Interviewer: The target is a YbaB/EbfC family DNA-binding protein from Streptosporangiaceae: MTATYQDRVLRETGMTPSADPRGTAGDQELDRLLSGYREDVAALERLNDQVTAVRGRGRAAQGRVVAEVTQTGGLTGLTIDPRAMRLGSDALAEAILEAAGAAAREAEQAAADLVIPFITGTPLDDGSGPDDRRGGRRR

The starting design is a 90-residue minibinder: DPSRSKARAAIQILQAILEALKAALEIIEDILAMLDDDDDDDDDDDDDDDPPKKRRRRIIRKYLKKIILHLRKIGRKALREILRSRKDAD

The two are predicted to dock like this:
């Protein structure tokens, strides 16, 4: 359940040492807004770290060729069963390309899946948006 | 491979937005640090004299609040648009 972890991390990154909470209300609001912004940045950093850590795996030749790639398409693993060597060099090369392509498609889909739930799970409509028809000021 | 290209572009946009928001945060914190340096003696005195330096700092803080609100909206809007672009690819 990743939502509980994201909620905790968002709160932990917004910490501020309050120097004087009874002091000035303007300073308290700036501190609150700044803490919320830091939390948003930290959450996006964690999402980016998760996206960067994604790997995809792809298979070809009935599982005898397995490739692993990063989210950006870099090949990080290639396993060739000795029985795949009987294919000959041309067919083996084709199998390697097929496995790598499948791995890249999986990695890109997994990275995209990480982004969607993060947006829906973030409580970003908490009133820090300007409802400023009443952006009142005393004169 | 169009959906692979779309997903890669969306992630690049995410990374660009993140770097921009981090850079803006650093600038905001630098501005706040400069305001605190101006605060080293008479500004603890909370008389209602509002010297021009204290008024300037208050105005700067008000603009910082508006800037922070807009930056948060920009980040959220950009992430929402990335998700819409993925749906169109499928």
């Amino acid at each position: 359940m990743t939502a509980t972890y994201q909620d905790r991390v968002l709160r932990e990154t917004g910490m501020t040492p309050s120097a004087d909470p009874r002091g000035t209300a303007g300073d308290q609001e700036l501190d609150r807004l700044l803490s919320g912004y830091r939390e948003d940045v930290a959450a996006l950093e964690r999402l980016n770290d998760q996206v960067t850590a994604v790997r995809g795996r792809g298979r070809a030749a009935q599982g005898r060729v397995v490739a692993e790639v990063t989210q950006t398409g870099g090949l990080t693993g290639l396993t060739i069963d000795p029985r795949a060597m009987r294919l000959g060099s041309d067919a083996l090369a084709e199998a390697i390309l097929e496995a790598a392509g499948a791995a890249a498609r999986e990695a890109e889909q997994a990275a995209a899946d990480l982004v969607i739930p993060f947006i829906t799970g973030t409580p970003l409509d908490d009133g820090s948006g300007p409802d400023d028809r009443r952006g009142g000021r005393r004169r | 491979d169009p959906s692979r290209s779309k997903a890669r572009a969306a992630i690049q946009i995410l990374q660009a937005i993140l770097e921009a928001l981090k850079a803006a945060l650093e600038i905001i914190e630098d501005i706040l640090a400069m305001l605190d340096d101006d605060d080293d003696d008479d500004d603890d005195d909370d008389d209602d004299d509002d010297p021009p330096k204290k008024r300037r700092r208050r105005i700067i803080r008000k603009y910082l609040k508006k800037i922070i609100l807009h930056l948060r909206k920009i980040g959220r809007k950009a992430l929402r648009e990335i998700l819409r672009s993925r749906k169109d690819a499928d």

Where do they meet?

Designer: Mainly along two helical stretches of the target, around Leu30 to Val51 and Arg105 to Ile119, where charged residues flank hydrophobic ones. All three binder helices make contact. These complexes are models, so every structure and binding outcome is a prediction, not a measurement.

Interviewer: With methionine in place of the binder's Leu83, does binding match, exceed or fall short of the start?

Designer: It is predicted to match. Leucine packs against the target's Ile116 and Ile119, while methionine finds no steady partner. The binder shifts and its Ile28 reaches target Tyr37, perhaps compensating. The start remains the current lead.

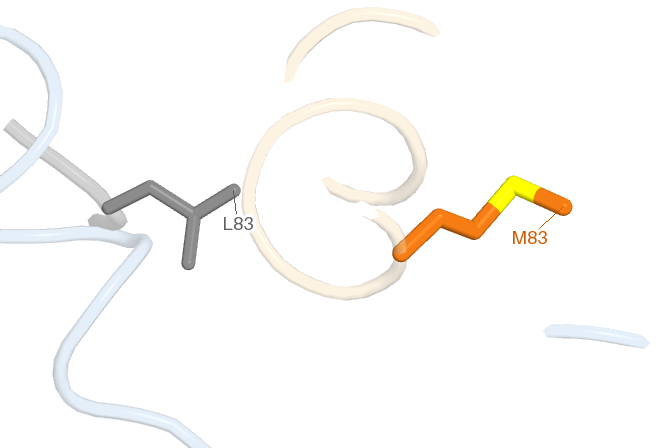
Methionine in place of Leu83, with the old side chain gray and the new orange; target residues, blue elsewhere, are too distant to appear. The close-ups each come from a single predicted structure, whose polar contacts are dashed; the text follows the consensus of the predictions, so the two can differ.

Interviewer: Are alanine in place of Lys65 and leucine in place of Arg76 tolerated together?

Designer: Yes, with predicted affinity unchanged. Position 65 keeps only target Leu30, losing contacts that include a salt bridge to target Glu29. Position 76 loses its hydrogen bond to the target's Leu124 backbone. These polar links seem dispensable, and the current lead stays.

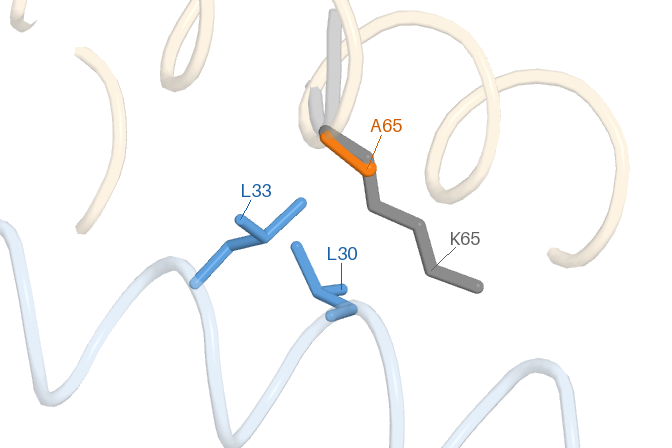
Alanine in place of Lys65, with target Leu30 and Leu33.

Interviewer: What do you expect from phenylalanine in place of Leu21?

Designer: Likely comparable binding. Both residues rest against target Tyr37 and make a backbone hydrogen bond with it, so the ring adds no new partner. Leucine stays.

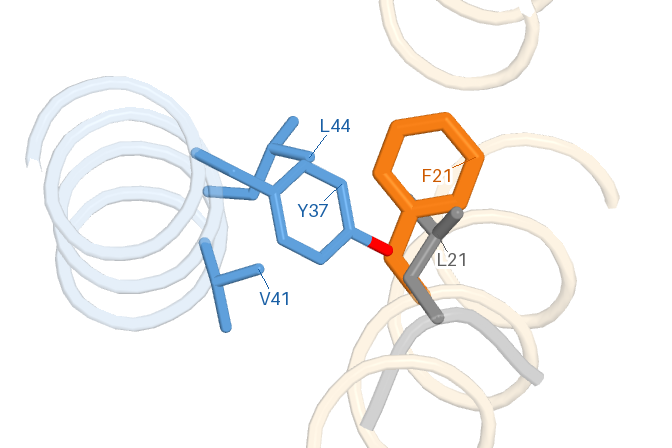
Phenylalanine in place of Leu21, with target Tyr37, Val41 and Leu44.

Interviewer: How does affinity respond to methionine in place of Arg61 and lysine in place of Arg76?

Designer: Predicted affinity holds steady. Uncharged methionine gives up the salt bridge to target Asp27 but keeps target Leu30. Lysine leaves target Leu124 and only grazes Asp40. Neither mutation is kept.

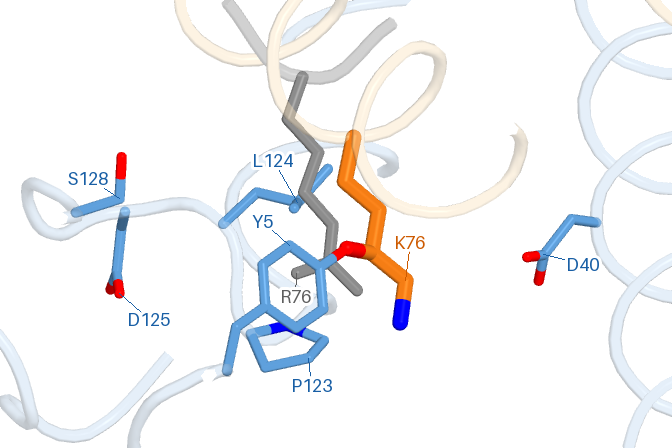
Lysine in place of Arg76, with target residues including Asp40 and Leu124.

Interviewer: Is serine in place of Arg72 an upgrade?

Designer: More of a sidegrade, by prediction. Arginine lies along the target's Gly36 and Tyr37 and pairs with Asp40, which short serine hardly reaches. The binder resettles, and its Arg76 meets that aspartate instead, possibly offsetting the loss. Arg72 stays.

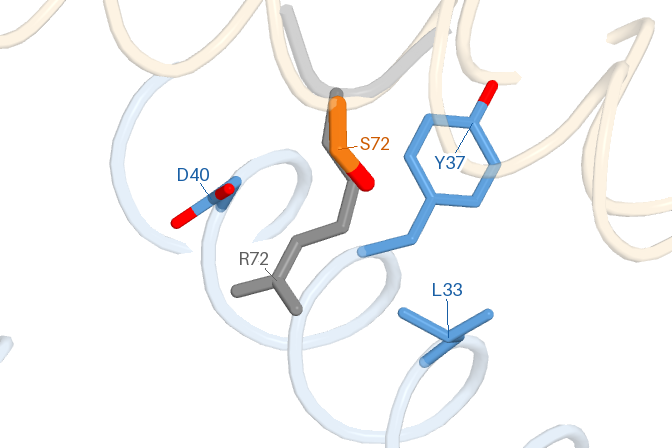
Serine in place of Arg72, with target Leu33, Tyr37 and Asp40.

Interviewer: Does arginine in place of Leu21 match, exceed or fall short of the current lead?

Designer: It exceeds it in predicted binding, making this design the current lead. Arginine keeps the same packing and backbone hydrogen bond with target Tyr37, plausibly using its long carbon stem as leucine would. Elsewhere, binder Leu14 gains target Leu44 and binder Ile82 gains target Ile119, while other contacts lapse. The local contacts don't explain the gain.

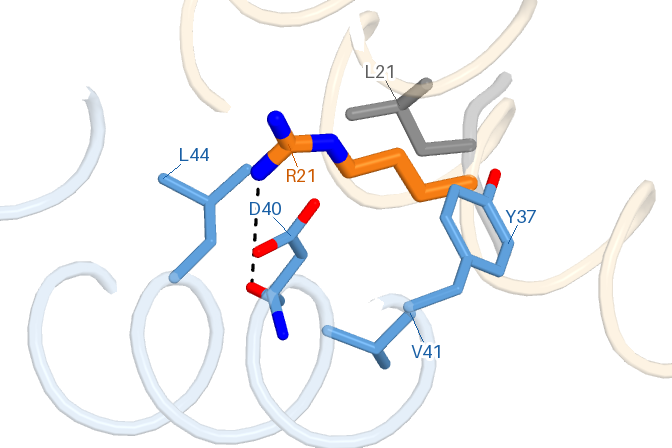
Arginine in place of Leu21, with target Tyr37, Asp40, Val41 and Leu44.

Interviewer: Are prolines in place of Ala10 and Lys73 tolerated?

Designer: No, predicted affinity is lost, so both are dropped. Neither position steadily touches the target before or after, but those new contacts with target Leu44 and Ile119 disappear. Proline lacks the backbone hydrogen that a helix uses for bonding, so distortion at either position is plausible.

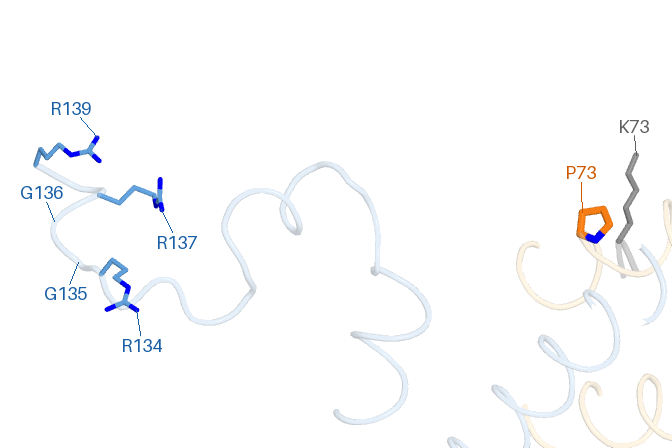
Proline in place of Lys73, with target residues including Arg134, Arg137 and Arg139.

Interviewer: What is the outlook for valine in place of Ile11 with phenylalanine in place of Leu14?

Designer: Binding is likely improved, and this design becomes the current lead. As the binder shifts, position 11 moves from the target's Val51 and Gln71 to Ala111 and Ala112. Phenylalanine keeps leucine's target partners, Leu44, Leu47 and Asn48, and adds Val115 and Ile119. A ring spanning both hydrophobic stretches, beside a smaller neighbor, may fit better, though neither mutation can be credited alone.

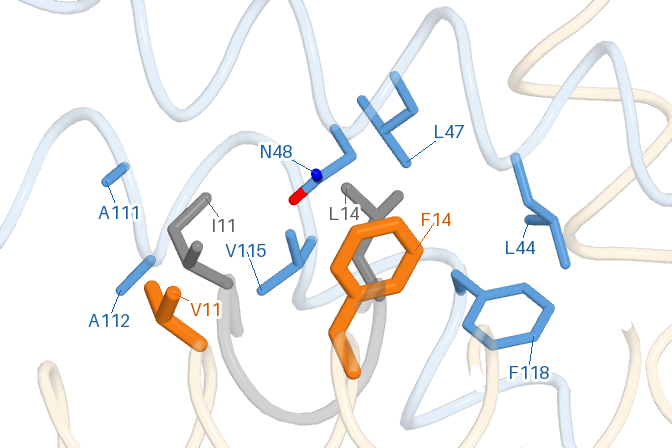
Valine and phenylalanine in place of Ile11 and Leu14, with target residues including Leu44, Leu47, Ala111 and Val115.

Interviewer: What happens to affinity with phenylalanine in place of Ile68?

Designer: Predicted affinity falls, so isoleucine stays. The ring keeps the target's Leu33, Leu34 and Tyr37 and adds Leu30, but the binder moves and its Arg72 loses target Gly36. The extra bulk may disturb an already snug fit.

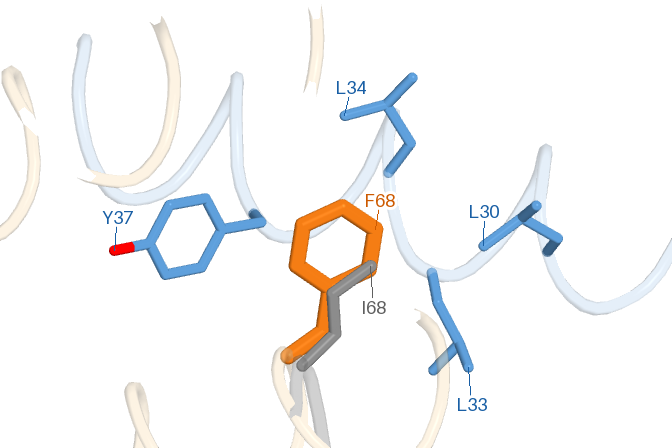
Phenylalanine in place of Ile68, with target Leu30, Leu33, Leu34 and Tyr37.

Interviewer: Would serine in place of Leu25 be an upgrade?

Designer: No, a predicted downgrade. Leucine covers the target's Tyr37, Arg38 and Val41, whereas serine reaches only Tyr37. Binder Lys22 also stops packing against target Glu45. A small polar group probably leaves this patch underfilled, and leucine is kept.

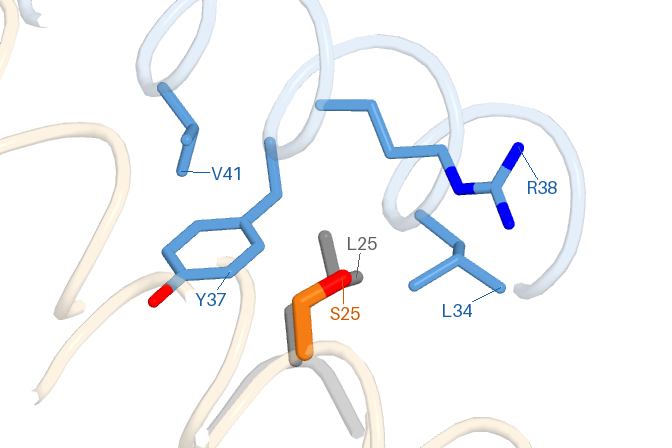
Serine in place of Leu25, with target Leu34, Tyr37, Arg38 and Val41.

Interviewer: How does tyrosine in place of Ile17 compare with the current lead?

Designer: It retains the modeled binding. Isoleucine has no steady target contact, while the longer tyrosine reaches target Leu44. Binder Phe14 and Leu18 already cover that residue, which may be why little changes. The current lead stands.

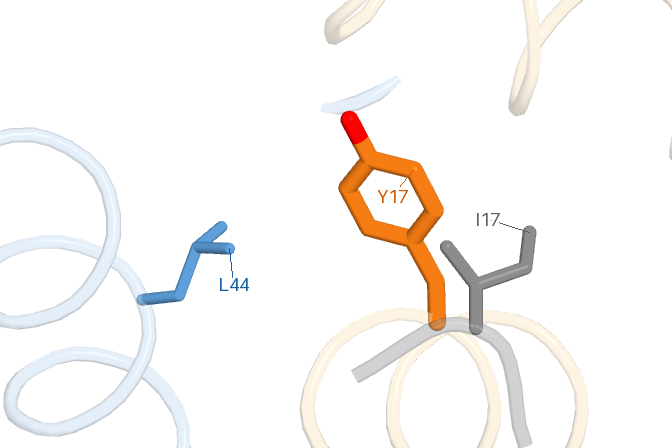
Tyrosine in place of Ile17, with target Leu44.

Interviewer: Is lysine in place of Leu69 tolerated?

Designer: Yes, with expected affinity unchanged. Leucine only brushes target Leu33, while lysine packs against it and forms a salt bridge with target Glu29. Water competes for exposed charges, which may cancel the benefit. It isn't carried forward.

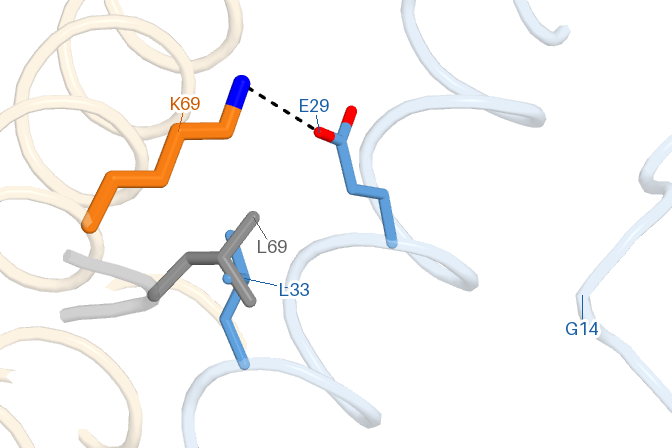
Lysine in place of Leu69, with target Gly14, Glu29 and Leu33.

Interviewer: What should we expect from arginine in place of Ile13?

Designer: Likely comparable binding, so isoleucine stays. It has no stable partner, whereas arginine reaches target Ile119 and hydrogen bonds to the target's Asp125 backbone. That part of the target may be too mobile to reward the bond.

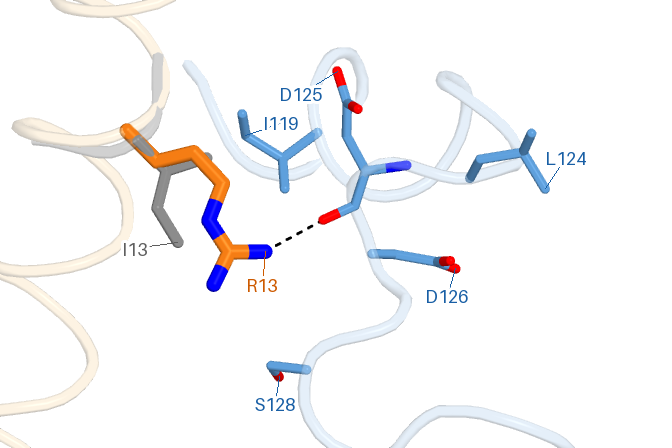
Arginine in place of Ile13, with target residues including Ile119 and Asp125.

Interviewer: What about affinity with tyrosine in place of Ile17 and alanine in place of Ile59?

Designer: Predicted affinity is level, and neither is kept. Tyrosine now touches both Leu44 and Phe118 on the target, while position 59 has no steady contact either way. Again, wider reach from position 17 brings no evident benefit.

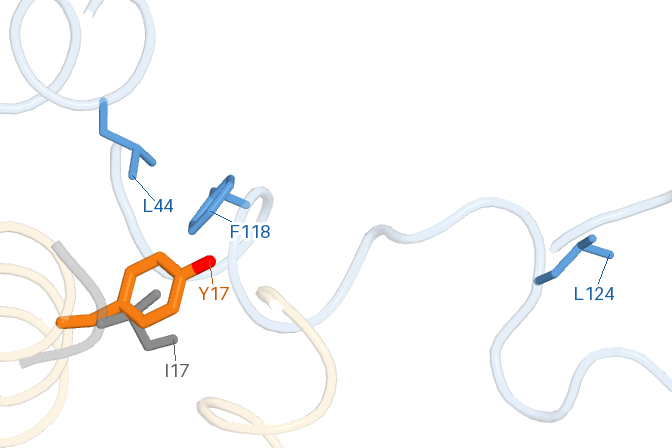
Tyrosine in place of Ile17, with target Leu44, Phe118 and Leu124.

Interviewer: Is proline in place of Ala10, with lysine in place of Arg61, an upgrade?

Designer: A predicted sidegrade, leaving the current lead in place. Alanine skims the target's Val115 and Ile116, while proline settles against Ala112 and Ile116. Lysine keeps target Leu30 and adds a salt bridge to Asp27. Tolerance of Pro10 here casts suspicion on Pro73 in the earlier pair, though the surrounding sequence differs.

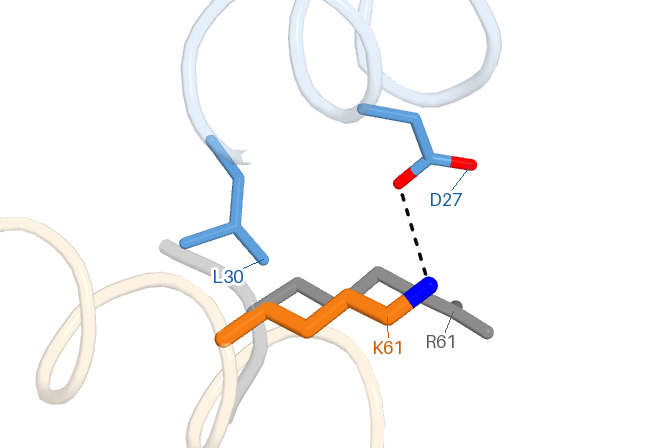
Lysine in place of Arg61, with target Asp27 and Leu30.

Interviewer: With valine in place of Ile17 and alanine in place of Leu64, does binding match, exceed or fall short of the current lead?

Designer: It is predicted to fall short, and both are dropped. Before and after, position 17 lacks a steady partner and position 64 only grazes target Leu30, so contacts offer no explanation. Trimming these side chains might loosen the binder's own packing.

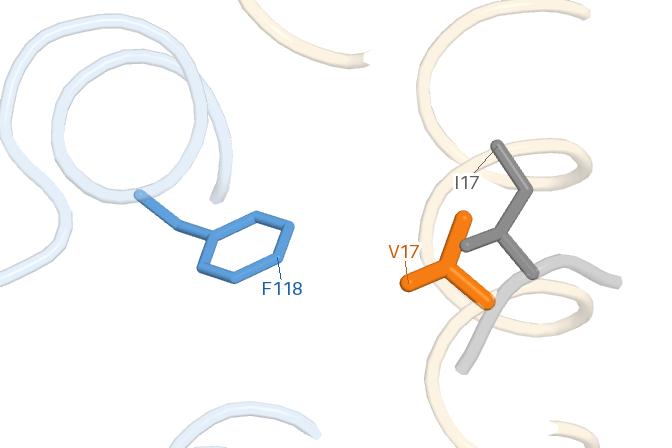
Valine in place of Ile17, with target Phe118.

Interviewer: Are histidine in place of Arg58 and tryptophan in place of Leu64 tolerated?

Designer: No, predicted affinity drops sharply, and neither is kept. Position 58 still has no steady target contact, and tryptophan, like leucine, hardly meets target Leu30. The binder shifts, perhaps to accommodate the bulk. Both designs altering Leu64 fare worse, hinting at a structural role, but each carries a second mutation.

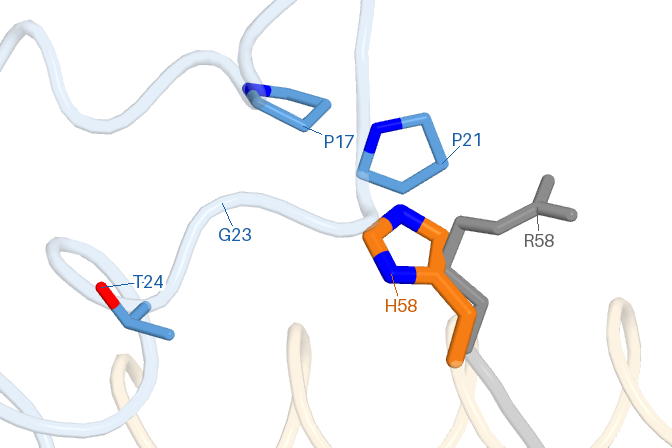
Histidine in place of Arg58, with target Pro17, Pro21, Gly23 and Thr24.

Interviewer: Which design is best overall?

Designer: The one with valine in place of Ile11, phenylalanine in place of Leu14 and arginine in place of Leu21. It is predicted to bind better than the start, with a confidently modeled interface: DPSRSKARAAVQIFQAILEARKAALEIIEDILAMLDDDDDDDDDDDDDDDPPKKRRRRIIRKYLKKIILHLRKIGRKALREILRSRKDAD

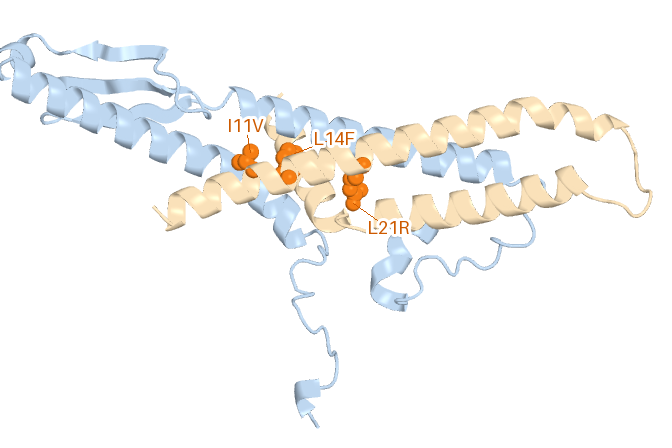
The final complex, with the target pale blue, the binder pale orange and the mutated side chains as orange spheres.

Interviewer: So what does this target want from a binder?

Designer: The predictions favor well-fitted hydrophobic side chains along its helices. Binder Phe14, paired with the smaller Val11, bridges the target's Leu44 and Val115 surfaces. Around target Tyr37, they favor binder Leu25, Ile68 and Arg21, the last over leucine or phenylalanine.

Salt bridges persist from binder Arg4 and Arg8 to target Glu108, binder Lys22 to target Glu45, binder Glu29 to target Arg38, and binder Arg72 to target Asp40. Yet adding or removing such pairs at positions 61, 65, 69 and 72 makes little predicted difference.

The models argue against a small polar residue at 25 and a bulky ring at 68. More tentatively, they discourage proline at 73 and resizing Leu64, since even positions with little target contact may hold the binder in shape.